# Redesigning a nanobody against an MmpS family membrane protein

The target is an MmpS family membrane protein from Micromonosporaceae.

Target sequence: MKRVMATVLIGATVLLSGACGSGDGGKHGEITYEVSGESGATADVTRVLPPEEGGNSSVTFAAQKLPLSQNARISKGTFEVRATASKGAATCRIVVDGKEADKRTGAPGKEVTCKATVAES

Starting nanobody, numbered sequentially along the chain: QVQLQESGGGLVQAGGSLRLSCAASERTFSTYSIGWFRQAPGREREFLAQITSDGENTYYAESVKDRTTISRDNAKNTVYLEMNNLNADDTGIYFCAAIRRPFKFLSSSYDYWGQGTQVTVSS

The predicted pose of the binder on its target:
């Protein structure tokens, strides 16, 4: 079950590497999803929800004012946020335990996707 | 403390639309976020949409977002679900449910439930 490590562990004093504790699901970190864009833009933002929020379903947050920041507690898994801005380009960013795991800026009018994989630590 | 009642179910042709209502007589209804769920026989309840108590935010299951609208009229103590382009997979019992804290999408998180209204989609 410990097949994937979070890319965000690169370079941290990640003694979180030292948290090679067993693969039990009791350990949780924190993830932050950020979406930004030009002044006055909104975005439809879609997240794949973790089990404790929505059983791995995808939910769209309609017409969210930018910038948007959403925090969640997480355990292991793959996490994704997608955004399409009402005007201009959207930038998404995923932060895991204070470290940026992904950041991307889409083309104007196009959906942008950010992903992060969090391994058991 | 909130007694919810769904209405507007029944038989609908494939390709058609439905408009369901969720109402309560208690004025505190306006302080709750309201979710809509559906359940086909033998399946788990499926989240469809949620609207916050003030109506400022709406959330949709991605699978239905393009054909579904949730809205509320707090003066009438009523929340509505509209869904277009129905197909046989939309057949099931539709429930509204109330929760104080928004941003919860599992059925187990909701405090009060209506009795449900049957929607049957024929081809």
């Amino acid at each position: 079950m410990k097949r994937v490590m979070a890319t965000v562990l690169i370079g941290a004093t990640v003694l979180l590497s030292g948290a090679c504790g067993s693969g039990d699901g009791g350990k949780h970190g924190e993830i932050t999803y950020e979406v930004s864009g030009e002044s006055g833009a909104t975005a439809d933002v879609t997240r794949v929800l973790p089990p404790e929020e929505g059983g791995n379903s995808s939910v769209t947050f309609a017409a969210q004012k930018l910038p948007l920041s959403q925090n969640a507690r997480i355990s292991k898994g793959t996490f994704e946020v997608r955004a399409t801005a009402s005007k201009g380009a959207a930038t998404c960013r995923i932060v895991v335990d204070g470290k940026e795991a992904d950041k991307r800026t889409g083309a104007p009018g196009k959906e942008v996707t950010c992903k992060a994989t969090v391994a058991e630590s | 403390q909130v007694q919810l009642q769904e209405s507007g179910g029944g038989l609908v042709q494939a390709g058609g639309s439905l408009r369901l209502s969720c109402a309560a007589s208690e004025r505190t209804f306006s302080t709750y976020s309201i979710g809509w769920f559906r359940q086909a026989p033998g399946r788990e309840r499926e989240f469809l949409a949620q609207i916050t108590s003030d109506g400022e935010n709406t959330y949709y299951a991605e699978s239905v977002k393009d054909r579904t609208t949730i809205s509320r009229d707090n003066a009438k103590n009523t929340v509505y679900l509209e869904m277009n382009n129905l197909n046989a997979d939309d057949t099931g019992i539709y429930f509204c449910a109330a929760i104080r804290r928004p941003f919860k999408f599992l059925s187990s998180s909701y405090d009060y439930w209506g009795q449900g209204t049957q929607v049957t989609v024929s081809s």

All structures and changes in binding described here are computed predictions, and none has been checked by measurement.

## Step 1: T58→K

T58, in the binder's CDR2 loop, shares a backbone-to-backbone hydrogen bond with target A62. In silico, T58→K should raise affinity for the target. This variant becomes the parent, the best design so far and the one that receives the next replacement.

K58 makes the same hydrogen bond and gains no new partner, so the contacts do not explain the improvement.

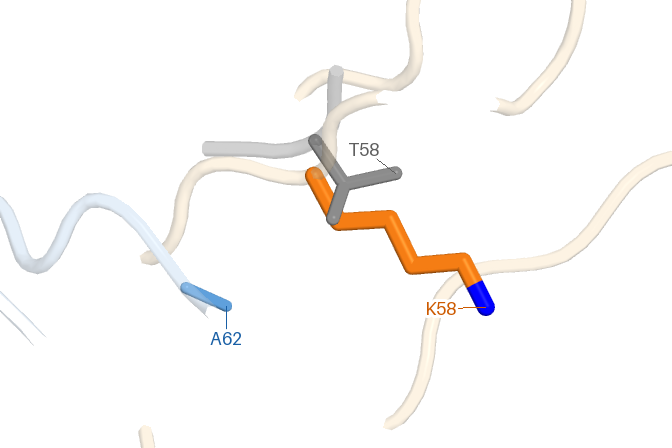
T58→K beside target A62, with the old side chain in gray, the new one in orange and the target in blue. Each close-up shows one of several predicted models, with close polar atoms joined by dashes; the text goes by what most predictions agree on, which may be fewer bonds.

## Step 2: L106→Y

L106, in the binder's CDR3 loop, rests against G54 in a target loop. With L106→Y in place, the modelled binder appears to fall far short of the parent, so leucine stays.

The variant cannot be placed on the target with confidence, leaving no contacts to inspect. A large, rigid ring may be hard to fit so close to the target's backbone.

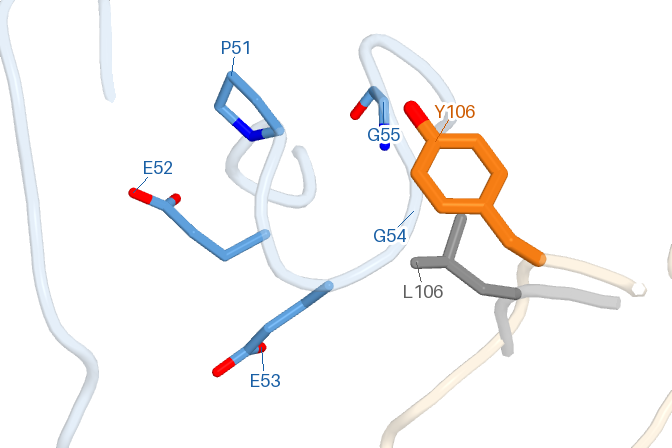
L106→Y beside target P51, E52, E53, G54 and G55.

## Step 3: Y59→E

Binder Y59, in CDR2, lies against the ring of target F61. Y59→E is predicted to weaken binding sharply and is dropped.

No reliable bound structure emerges. The likely trouble is that glutamate removes an aromatic contact and puts a charge beside a nonpolar ring, where little would repay the cost of shedding its water.

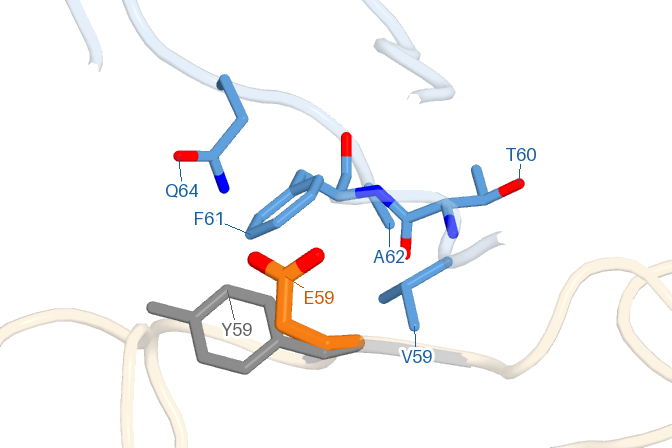
Y59→E, overlaid on the parent's pose, with target V59, T60, F61, A62 and Q64.

## Step 4: N57→D

Binder N57, also in CDR2, forms a hydrogen bond with target Q64. The prediction is that N57→D probably leaves the binder holding the target more tightly, and D57 joins K58 in the parent.

The bond to Q64 persists. Aspartate has nearly the shape of asparagine, but its charged carboxylate is a stronger hydrogen bond acceptor, which may suit the glutamine's amide better.

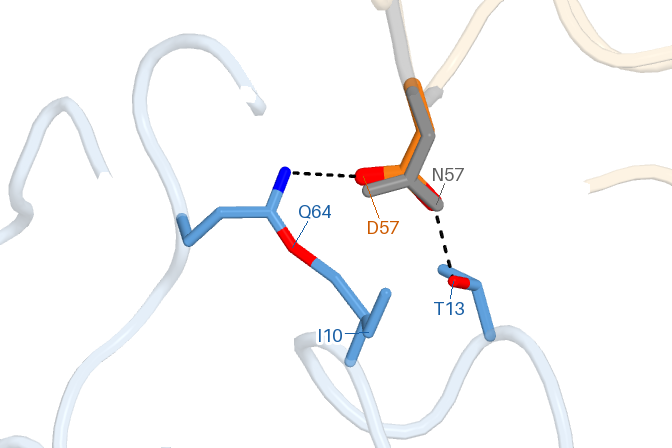
N57→D, with the earlier binder overlaid on the new pose, near target I10, T13 and Q64.

## Step 5: K58→N

Binder K58 meets the target through its backbone bond to A62. The computed verdict on K58→N: it weakens binding greatly. The parent keeps lysine.

N58 still bonds to A62, so the contacts leave the loss unexplained. One possibility is conformational: backbone pairing of this kind usually needs an extended chain, which asparagine tends to favor less than lysine does.

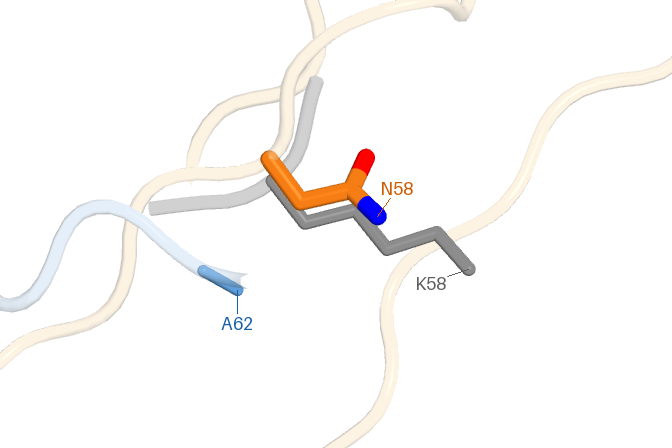
K58→N next to target A62.

## Step 6: F103→Y

In the current parent, F103 of CDR3 touches target I10, V14 and F61. In silico, F103→Y should make little difference to affinity, and the parent is unchanged.

Y103 stays against I10 and F61 but no longer reaches V14. Its hydroxyl finds no hydrogen bond on the target, and the V14 contact seems to count for little.

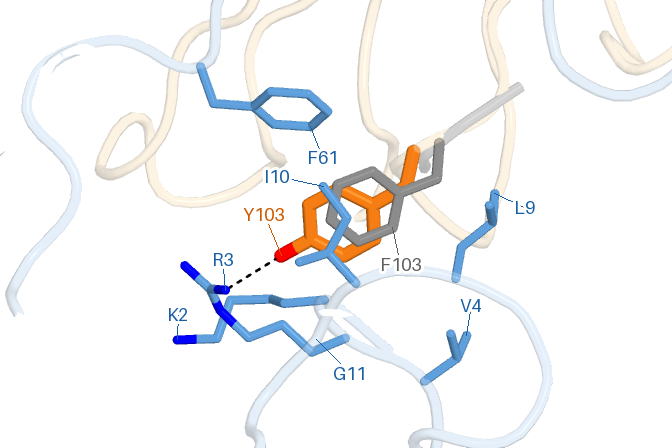
F103→Y with target residues including L9, I10, G11 and F61.

## Step 7: L106→G

Binder L106 now sits against target E53 and G54, where a short helix gives way to a loop. With L106→G in place, the binder is predicted to underperform the parent by a wide margin, and the replacement is discarded.

G106 forms a backbone hydrogen bond with E53, but the leucine's packing is gone. The new bond apparently cannot make up for the missing side chain, and glycine may also loosen CDR3.

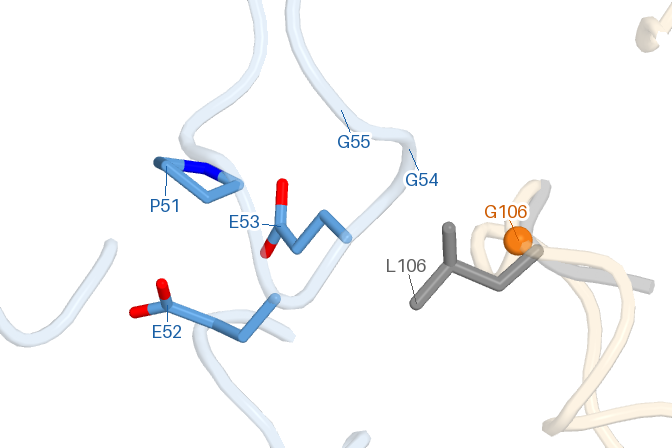
L106→G alongside the target stretch from P51 to G55.

## Step 8: D57→I

Binder D57 is the hydrogen bond partner of target Q64. D57→I severely weakens predicted binding, so aspartate remains.

How this variant would sit on the target is uncertain. Isoleucine's side chain cannot form the hydrogen bond available to both asparagine and aspartate, which suggests that the position needs a polar group.

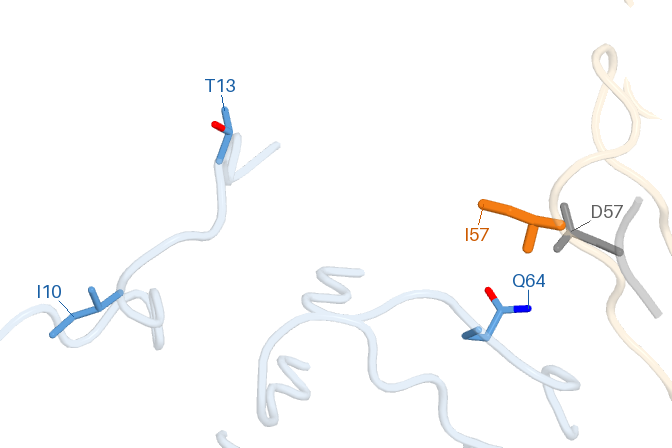
D57→I near target I10, T13 and Q64.

## Step 9: Y59→I

Binder Y59 leans on F61, part of a target strand. Y59→I probably leaves the binder gripping far more tightly, according to the prediction. The new parent carries D57, K58 and I59.

I59 keeps the F61 contact and also reaches target V59. Residues two apart on a strand point the same way, so target V59 and F61 form a single nonpolar patch. A compact, branched side chain plausibly fits it better than a flat ring does.

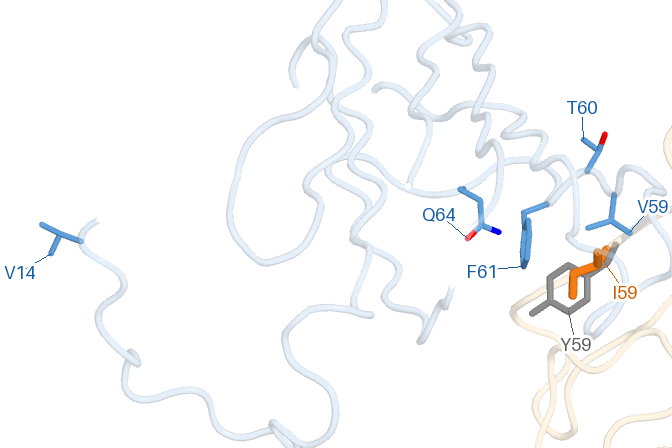
Y59→I with target V14, V59, T60, F61 and Q64.

## Step 10: K58→D

Binder K58 still pairs its backbone with that of target A62. The forecast for K58→D: weaker binding. Lysine is retained.

The backbone bond again survives. Charge reversal is a tempting explanation, but neutral asparagine also fares badly here. What the two share is a short polar side chain that is often ill suited to an extended backbone.

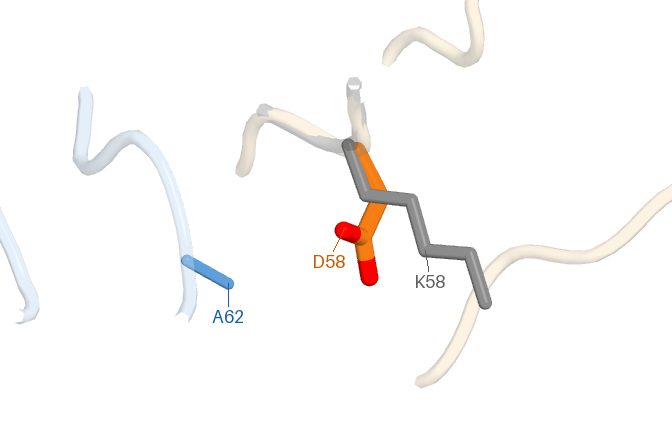
K58→D beside target A62, with the earlier binder overlaid on the new pose.

## Step 11: F105→I

Binder F105, in CDR3, nestles against target L49, V59 and F61. In silico, F105→I should lower affinity, so phenylalanine stays.

I105 keeps L49 and picks up a contact with target G54 and a backbone hydrogen bond with E53, but loses V59 and F61. Binder I59 also loses touch with target V59. The ring seems to span the patch in a way isoleucine cannot, and may help keep CDR2 seated too.

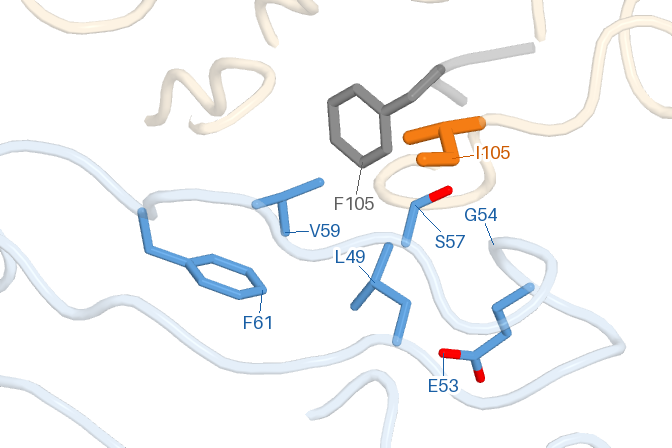
F105→I among target L49, E53, G54, S57, V59 and F61.

## Step 12: F103→A

In this parent, binder F103 contacts only target F61. With F103→A in place, the modelled binder appears to match the parent, and the replacement is not adopted.

A103 just grazes F61. Since neither adding a hydroxyl nor removing the ring has much effect, this side chain probably contributes little despite touching the target.

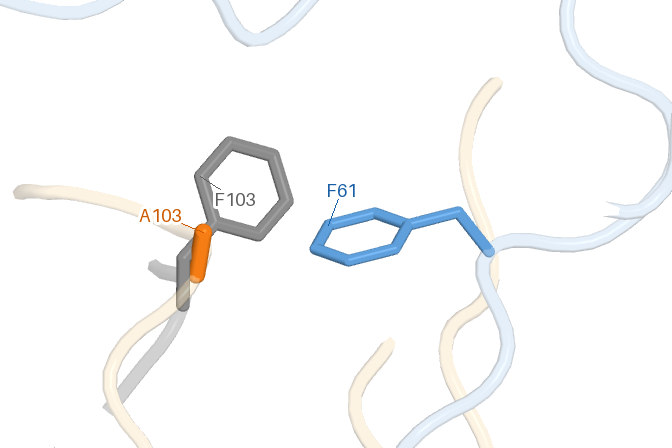
F103→A beside target F61.

## Step 13: L106→Q

Binder L106 lies along target E53 and G54. L106→Q leaves predicted binding essentially unchanged, and the parent keeps leucine.

Q106 preserves both contacts and adds a hydrogen bond to the backbone of target P51, with no evident net gain. Taken with tyrosine and glycine, this suggests that a medium-sized side chain matters more here than a nonpolar one.

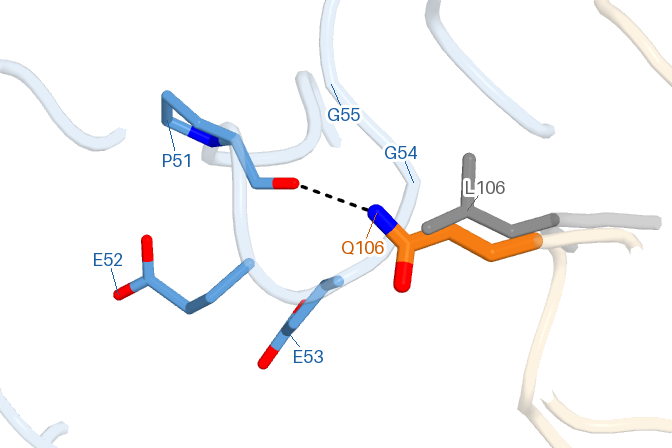
L106→Q with target P51, E52, E53, G54 and G55.

## Step 14: I59→E

Binder I59 covers target V59 and F61. In the computed comparison, I59→E probably leaves the binder holding on far less tightly. Isoleucine stays.

As in step 3, glutamate yields no trustworthy complex. The same result from different parents supports the idea that this patch tolerates a carboxylate poorly.

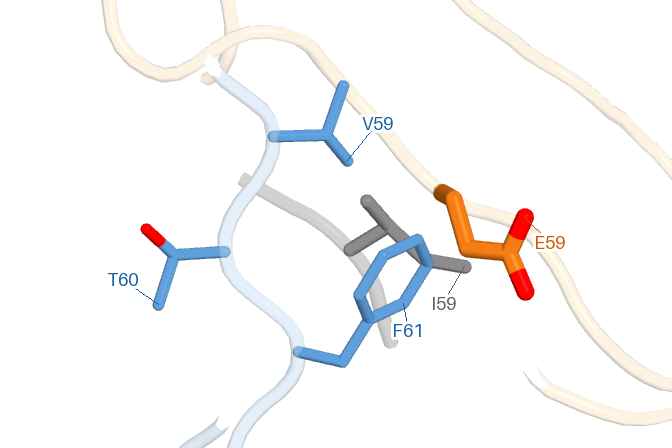
I59→E facing target V59, T60 and F61.

## Step 15: K58→M

Binder K58's only link to the target remains its backbone bond with A62. The prediction for K58→M: binding stays about as it is. The parent is kept.

M58 makes the same bond. Methionine is long and unbranched like lysine but uncharged, so the benefit at this position more likely comes from shape or backbone preference than from positive charge.

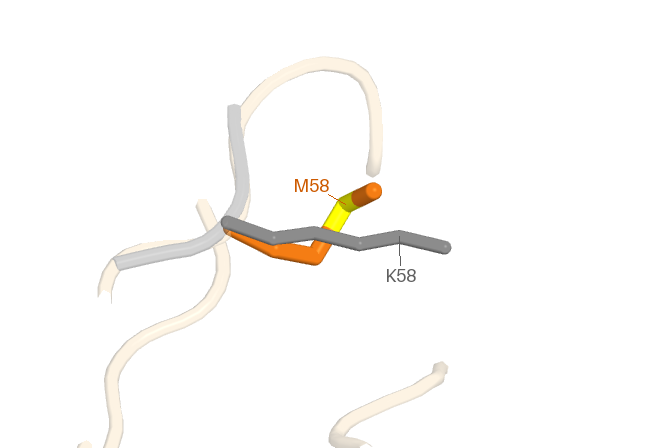
K58→M, with no target residue near enough to be drawn.

## Step 16: I59→V

Binder I59 sits on the patch formed by target V59 and F61. In silico, I59→V should not appreciably alter affinity, and isoleucine is retained.

The binder's new valine touches both of the same target residues. It keeps isoleucine's branch next to the backbone with one carbon fewer, and that shared nonpolar shape appears to be enough.

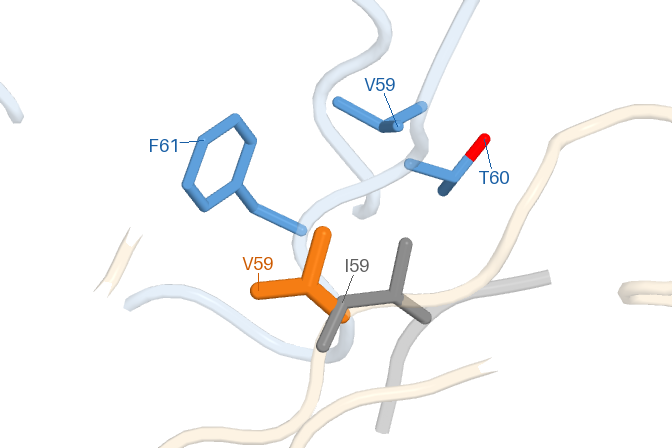
Binder I59→V opposite target V59, T60 and F61.

## The final design: N57→D + T58→K + Y59→I

The best design overall is the parent established in step 9. Its three replacements all lie in CDR2, and it is predicted to bind far better than the starting nanobody, with a confidently modelled interface.

Final sequence: QVQLQESGGGLVQAGGSLRLSCAASERTFSTYSIGWFRQAPGREREFLAQITSDGEDKIYAESVKDRTTISRDNAKNTVYLEMNNLNADDTGIYFCAAIRRPFKFLSSSYDYWGQGTQVTVSS

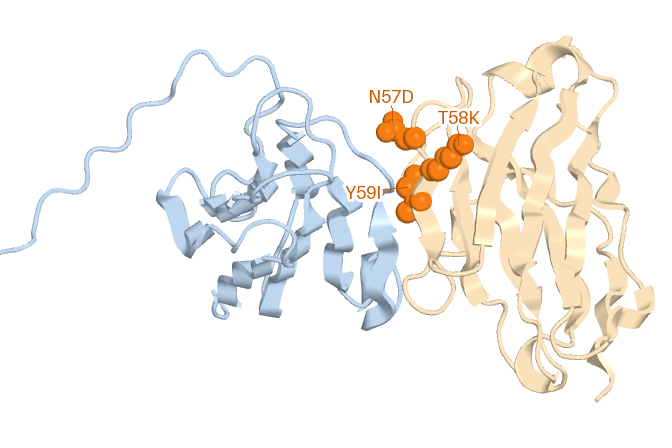
The whole final complex, with the target in pale blue, the binder in pale orange and the side chains from N57→D + T58→K + Y59→I as orange spheres.

## What this target wants from a binder

The predictions favor a binder that runs along the target from S58 to A62 and pairs with its backbone, here through binder K58, Y60 and E62. E62 also forms a salt bridge with target R82, while binder F47 and K65 touch target V59 and T60, respectively. The framework residues among these are never replaced, so their importance is untested.

The target's nonpolar patch of L49, V59 and F61 appears central. The predictions favor covering it with isoleucine or valine at binder position 59 and phenylalanine at 105. Around it, they prefer aspartate at 57 facing target Q64, a long unbranched side chain such as lysine or methionine at 58, and a medium-sized one such as leucine or glutamine at 106. Position 103 accepts phenylalanine, tyrosine or alanine about equally.

In the binder, the predictions argue against glutamate at 59, isoleucine at 57 or 105, asparagine or aspartate at 58, and tyrosine or glycine at 106. They also discourage trading side-chain packing for a new hydrogen bond: at both 105 and 106, that exchange comes with weaker predicted binding.